# Reading a minibinder interface on bacterial poly(A) polymerase

A phenylalanine at the end of a helix is the landmark of this site on a bacterial poly(A) polymerase, whose sequence here may be a single domain. The 76-residue minibinder starts with its second helix against that ring and its two strands paired with separate stretches of target backbone. All structures and outcomes below are computed predictions, and none comes from an experiment.

Target sequence: MKVSNVTDVNKLFEVIDSCKGRVELVTGEGDRLNLKSKLAQYVSLANIFSVGTIPELELVAYEPEDIQKLMEFMING

Starting binder: GELIITMRRERPLELTAEGRRARRAIEELVEEAIAADGRLSPAEEAELDRRFKVLADIDSREMRENGSELRMTLNQ

Predicted starting complex, target first:
Amino acid sequence: MKVSNVTDVNKLFEVIDSCKGRVELVTGEGDRLNLKSKLAQYVSLANIFSVGTIPELELVAYEPEDIQKLMEFMING
Amino acid sequence: GELIITMRRERPLELTAEGRRARRAIEELVEEAIAADGRLSPAEEAELDRRFKVLADIDSREMRENGSELRMTLNQ
């Protein structure tokens, strides 16, 4: 499995904004948030910045172009 | 095919007072937007973007100084 450490959360969300298709965040409770919605993006950001917890979230992308963008981000950081 | 990336922190995030205020403001605005049928005015969006940048900047400093990194793991 490839592992990447995110040093710039702003950059991550810029990449997500550039995606053309559906990008989802899956929470630990199983909720799926469509990150193409601005409101869902802000909810997702709040989950990422949870204090005192170690959340485990899944980011899911479906379109080949979007997948390529996210994989490039993971490699280049 | 789909891509699934797991995101987690190895250490809990510690926020400054500035960061806690920014997060609380985001939570309040999100709650108001949900009560208003999910609608955000341009002014509300601008305020949310500003508060997010504060949190993201604090998070970047914490990564550099204390190793509270957000780890992304590619699952297959």

Mutations are always in the binder. Each design is compared with the parent sequence, meaning the best one so far.

## The second strand and the helical face

Q: What does S68P+L70I do at the entrance to the second strand?

A: It is expected to enhance affinity, and both mutations are kept. Binder I70 still touches target V6, but its backbone hydrogen bond moves from V6 to V3. Neither serine nor proline at 68 has a lasting target contact, so proline might act by stiffening the loop.

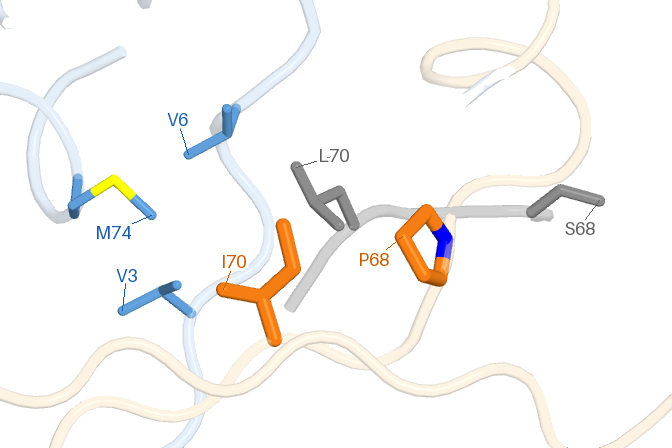
S68P+L70I is shown with target V3, V6 and M74, with old side chains gray, new ones orange and target residues blue. Here and below, any dashes link polar atoms that lie close in one sampled model; the text follows the consensus of the predictions, so the two can differ.

Q: How does L15F+S60V fare?

A: Predicted affinity falls sharply, and the parent sequence stays. Binder L15 lay against target S50, and binder S60 hydrogen-bonded to the backbone of target V9. Valine lacks serine's hydroxyl and phenylalanine may crowd the loop, but there is no reliable model of this complex to check either idea.

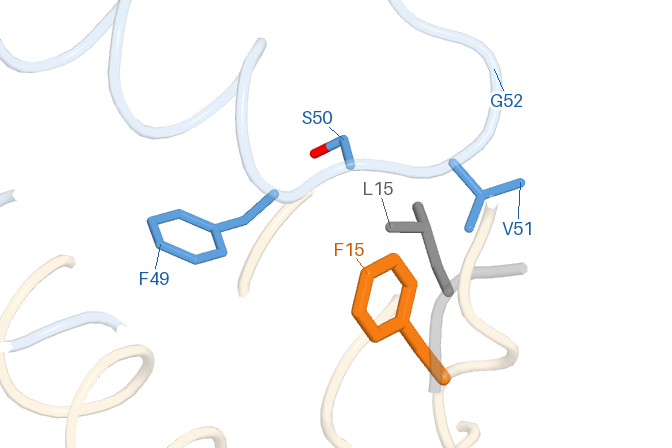
L15F is shown with target F49, S50, V51 and G52.

Q: What follows from replacing two charged residues in R9M+D59H?

A: The pair is predicted to stabilize the complex and joins the parent sequence. Binder R9 only grazed target F49, the landmark ring, whereas M9 rests on both I48 and F49 as the binder shifts. H59 keeps the aspartate's contacts with target L45 and F49. Less charge beside this nonpolar patch may help, though neither mutation is tested alone.

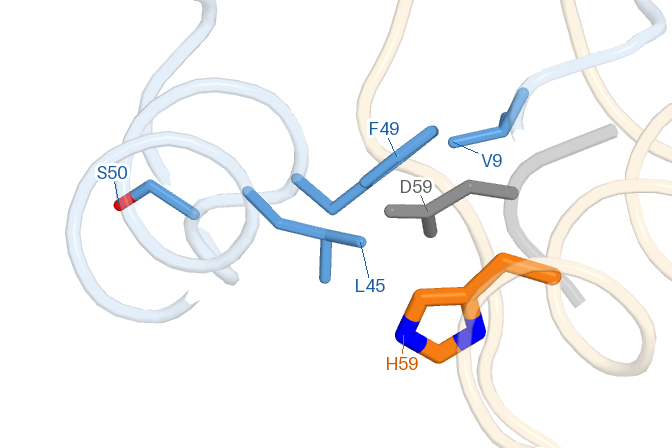
D59H appears beside target V9, L45, F49 and S50.

Q: What about an aromatic residue on each helix, V30W+R64Y?

A: This is expected to reduce affinity greatly and is dropped. Binder V30 touched target L39, while binder R64 only brushed target T7. Tryptophan may be too large for the valine's space, but the design cannot be placed with confidence.

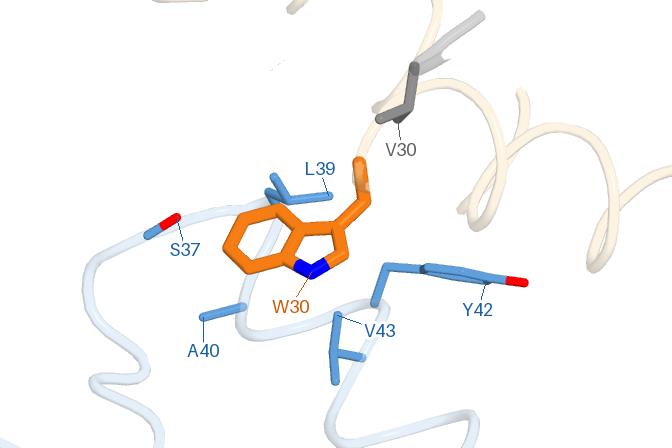
V30W is overlaid on the earlier pose near target L39, Y42 and V43.

Q: How does the complex respond to A56M+E69V?

A: It is predicted to be destabilized, so neither mutation is kept. Binder M56 adds target F13 and L45 to the alanine's contacts with V9 and N10. Binder position 69 leaves target N5 and T7 for F49, and binder K53 loses its backbone hydrogen bond to target N10. The extra packing may come at the cost of these polar neighbors.

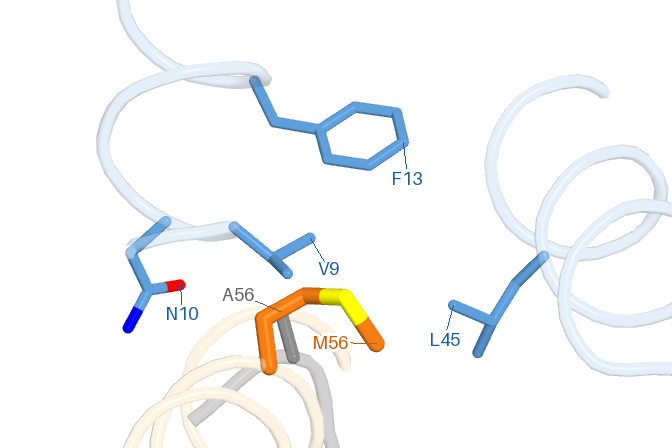
A56M is drawn with target V9, N10, F13 and L45.

Q: What is the effect of L55G+E69K?

A: A large loss of affinity is expected, and the parent sequence stands. Glycine gives up the leucine's packing against target Y42 and L45 and may loosen the helix. Binder K69 reverses a charge, keeping target N5 but losing T7. Either mutation could contribute.

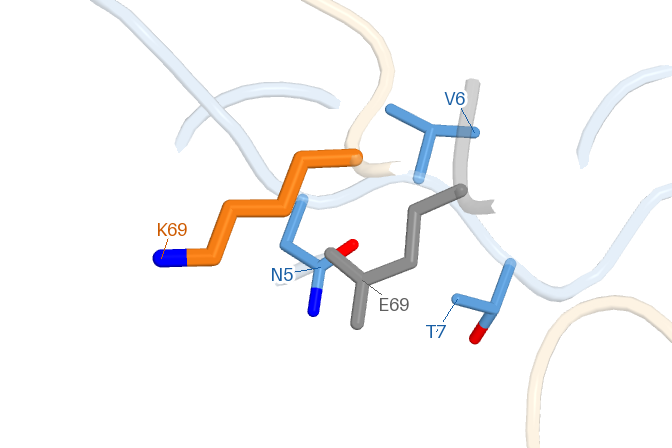
E69K is shown near target N5, V6 and T7.

Q: Where does R23M+M72Q lead?

A: It is predicted to destabilize the complex severely and is set aside. Binder R23 hydrogen-bonded to the backbone of target F49, which a methionine side chain is poorly suited to do. Binder M72 paired with target S4 and lay against V6 and L12, a greasy setting for glutamine. Both explanations are tentative, since no dependable arrangement emerges.

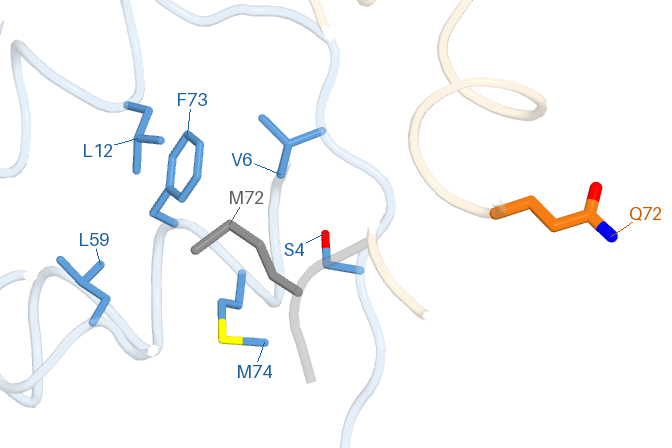
M72Q is overlaid on the earlier pose among target S4, V6, L12, F73 and M74.

Q: What happens with the smaller side chains of H59A+I70T?

A: Affinity is expected to rise, and this becomes the parent sequence. Binder A59 keeps target F49 and trades L45 for V9. Binder I70, which by now paired with target V6 and touched I48 and F49, gives way to a threonine that pairs with and rests on V3. Binder M9 also gains a backbone hydrogen bond with target P55. Threonine suits strands and may favor this alignment, but its share cannot be separated from alanine's.

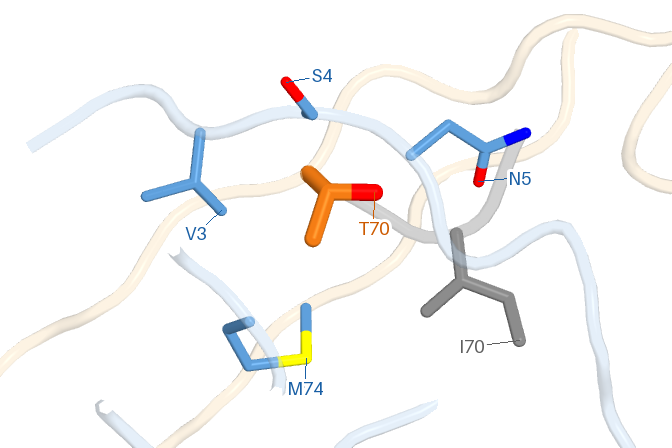
I70T is drawn with target V3, S4, N5 and M74.

## The first strand and the loop beyond it

Q: What does L3P+L74I do near the binder's two ends?

A: It is expected to reduce affinity steeply and is discarded. Binder L3 paired with the backbone of target A61 and touched I67 and M71, while binder L74 also met target I67. Proline has no backbone NH to donate and plausibly disrupts strand pairing, although no trustworthy structure is available to show it.

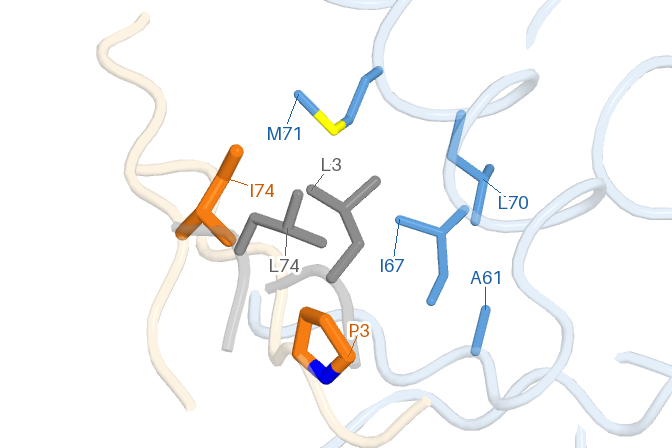
L3P+L74I appears with target A61, I67, L70 and M71.

Q: How does M7Y+I26A compare with the parent sequence?

A: The complex is predicted to be less stable, so the parent sequence remains. Binder Y7 keeps the backbone bond to target L57, but its side chain meets V6 and L57 where methionine met L59. Binder position 26 moves from target Y42 to L45, A46 and F49. Enlarging one residue while shrinking the other may reseat the first helix unfavorably.

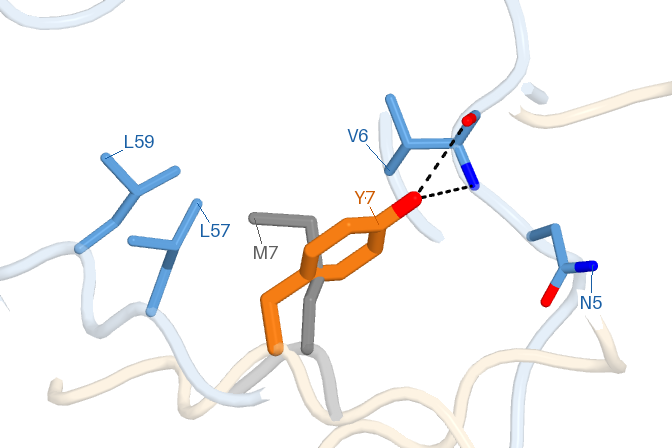
M7Y is shown with target N5, V6, L57 and L59.

Q: What comes of L13Q+R71I?

A: Strong destabilization is predicted, and both mutations are dropped. Binder L13 covered target I48 and F49, whereas glutamine only skims S50, V51 and G52. Binder I71 keeps little of the arginine's contact with target M1 and K2. Looser packing at either site could explain the result.

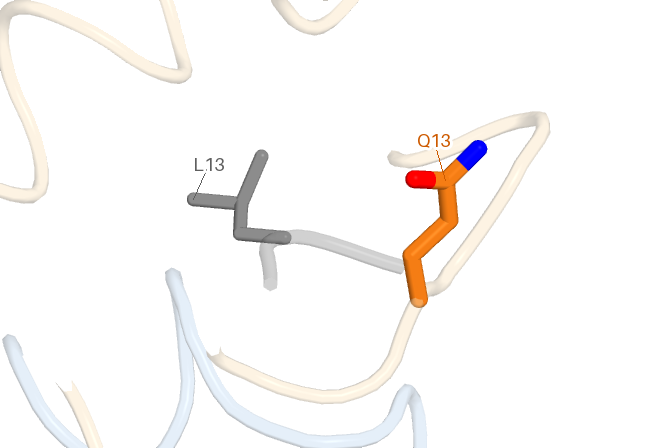
L13Q is shown with no target residue near enough to draw.

Q: How does E2Y+M7I play out along the first strand?

A: It is expected to reduce affinity markedly and is not kept. Binder Y2 adds target V60 to the existing contact with Y62. Binder I7 retains its backbone bond to target L57, but its packing moves from L59 to L57. Binder V30 and A33 also lose target V43 and L39, respectively, suggesting that a change in the strand can unsettle the first helix.

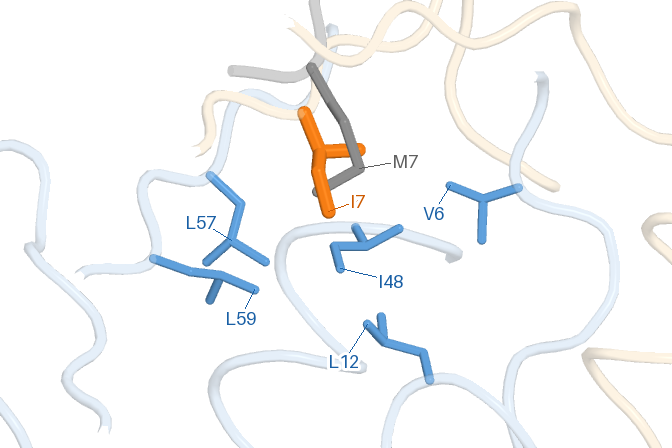
M7I is drawn among target V6, L12, I48, L57 and L59.

## The second helix and the long loop

Q: What is the outcome of L15E+A56F?

A: The complex is predicted to be far less stable, leaving the parent sequence in place. Binder L15 now lies on target F49, and glutamate, a poor partner for a nonpolar ring, loses that contact. Binder F56 reaches past target V9 to N10 and F13, but as with methionine there, a wider reach does not come with a better design.

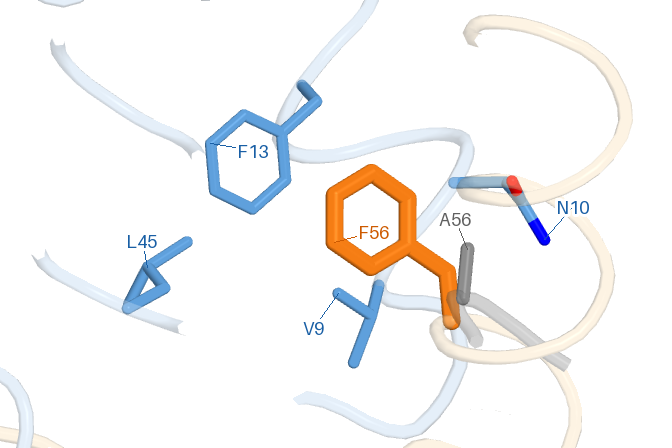
A56F appears beside target V9, N10, F13 and L45.

Q: And L55V+D57L, both on the second helix?

A: Expected affinity is about unchanged, and the parent sequence is retained. Binder V55 holds target L45 and F49 while losing A46. Binder L57 gives up the aspartate's hydrogen bond to target N10. New contacts from binder A22 and R23 to target F49 may offset these losses.

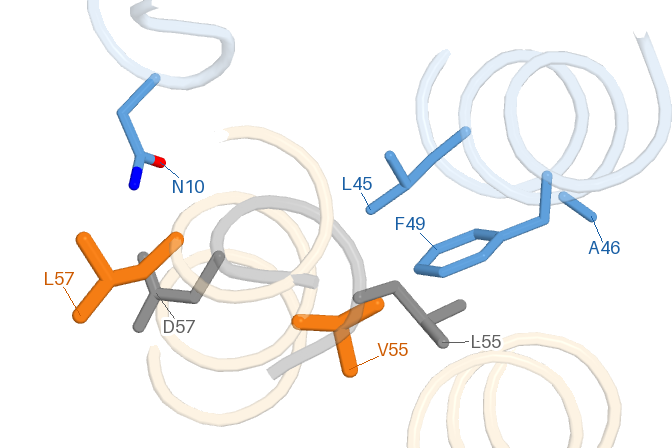
L55V+D57L is shown with target N10, L45, A46 and F49.

## The strand edge and the two helices

Q: What happens when M7I+L15E combines two earlier mutations?

A: The combination is expected to reduce affinity substantially and is rejected. Binder I7 keeps its backbone bond to target L57 but loses the packing against L59, and binder E15 again lets go of target F49. Both losses are plausible causes, but neither mutation has been tried alone.

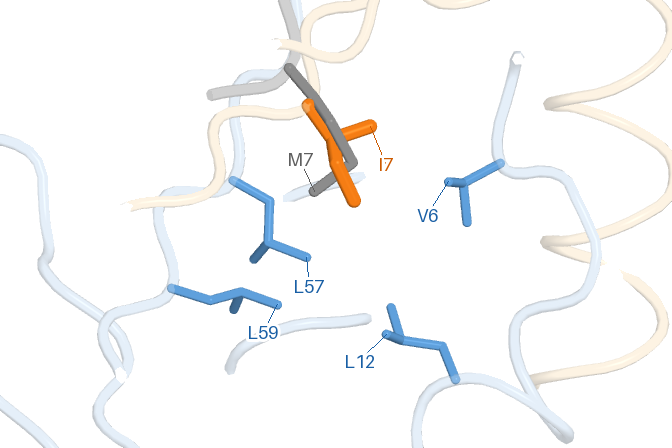
M7I is shown with target V6, L12, L57 and L59.

Q: How does the first strand take L3I+I5M?

A: These mutations are predicted to destabilize the complex greatly and are not carried forward. The backbone bond to target A61 passes from binder position 3 to position 5, which formerly paired with target L59. Binder M5 now lies against target I67 and L70, leaving binder I3 scarcely in contact. Binder M7 and M9 lose their backbone bonds to target L57 and P55. The strand appears to slip by two residues, even though both substitutions are chemically mild.

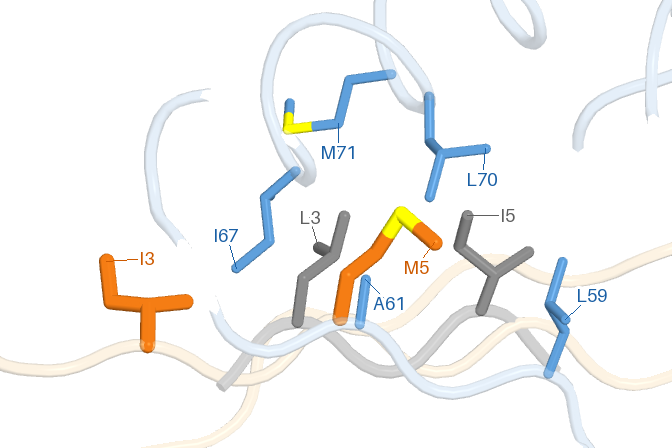
L3I+I5M is drawn with target L59, A61, I67, L70 and M71.

Q: What does A56T+D57A do on the second helix?

A: Predicted affinity drops heavily, so the parent sequence stays. Binder A56 sat against target V9, and binder D57 hydrogen-bonded to target N10. Losing that bond was tolerated in L55V+D57L, which casts suspicion on threonine, a branched residue less suited to helices. With no credible bound structure, this remains an inference.

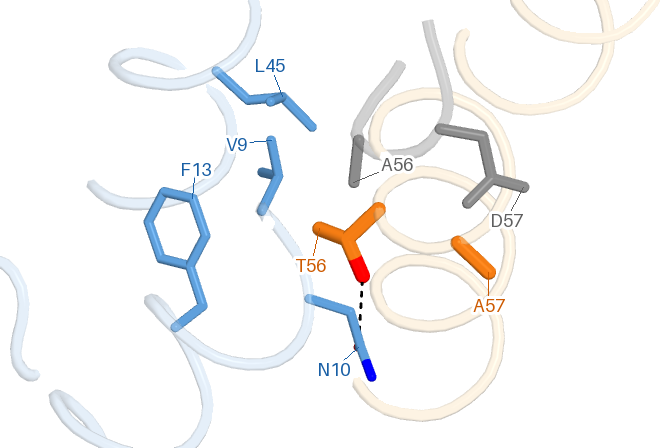
A56T+D57A appears with target V9, N10, F13 and L45.

Q: What results from adding two positive charges with M9R+I34K?

A: The pair is expected to enhance affinity and is kept. The restored binder R9 loses the backbone bond to target P55 and only brushes it. Binder K34 reaches target L39, where isoleucine had no lasting contact. Binder A22 and R23 gain target F49, and binder L3 regains target L70. Because designs improve both when arginine leaves position 9 and when it returns, the contacts establish no simple preference there.

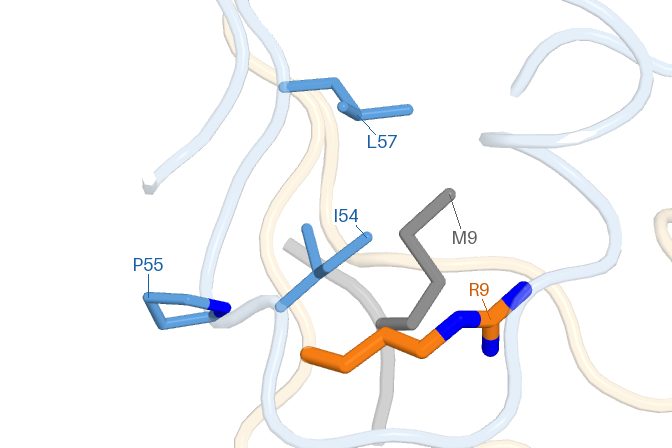
M9R is shown with target I54, P55 and L57.

## The whole interface

The M9R+I34K design is the best overall. It differs from the start by I34K+D59A+S68P+L70T and is predicted to form a far more stable complex, with a confidently modelled interface.

Final binder: GELIITMRRERPLELTAEGRRARRAIEELVEEAKAADGRLSPAEEAELDRRFKVLADIASREMRENGPETRMTLNQ

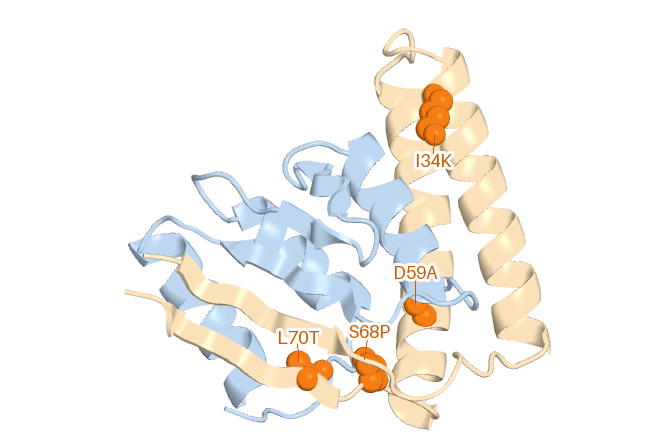
The final complex has the target in pale blue and the binder in pale orange, with side chains that differ from the start as orange spheres.

The predictions favor a binder that pairs a strand with each of two target segments. On the first strand, binder L3, I5 and M7 bond to the backbones of target A61, L59 and L57, with L3 and I5 supplying nonpolar contacts to target I67, L70, M71 and M74. On the second, after a proline at 68, binder T70 and M72 pair with target V3 and M1, and the methionine lies against target M71, M74 and I75.

Between the strands, the predictions favor largely nonpolar cover for target Y42, L45 and F49, supplied by binder L15, I26, V30 and F52, with small alanines at 56 and 59. Polar residues line the rim: binder D49 and E69 form salt bridges with target K38 and K2, and binder S60 hydrogen-bonds to the backbone of target V9.

Designs predicted to bind less well include those with proline or altered side-chain shapes in the first strand, polar replacements at binder 13, 15 or 72, added bulk at 15, 30 or 56, or glycine at 55. Since all mutations come in pairs, these are cautions drawn from combinations, and no single one is established as the cause.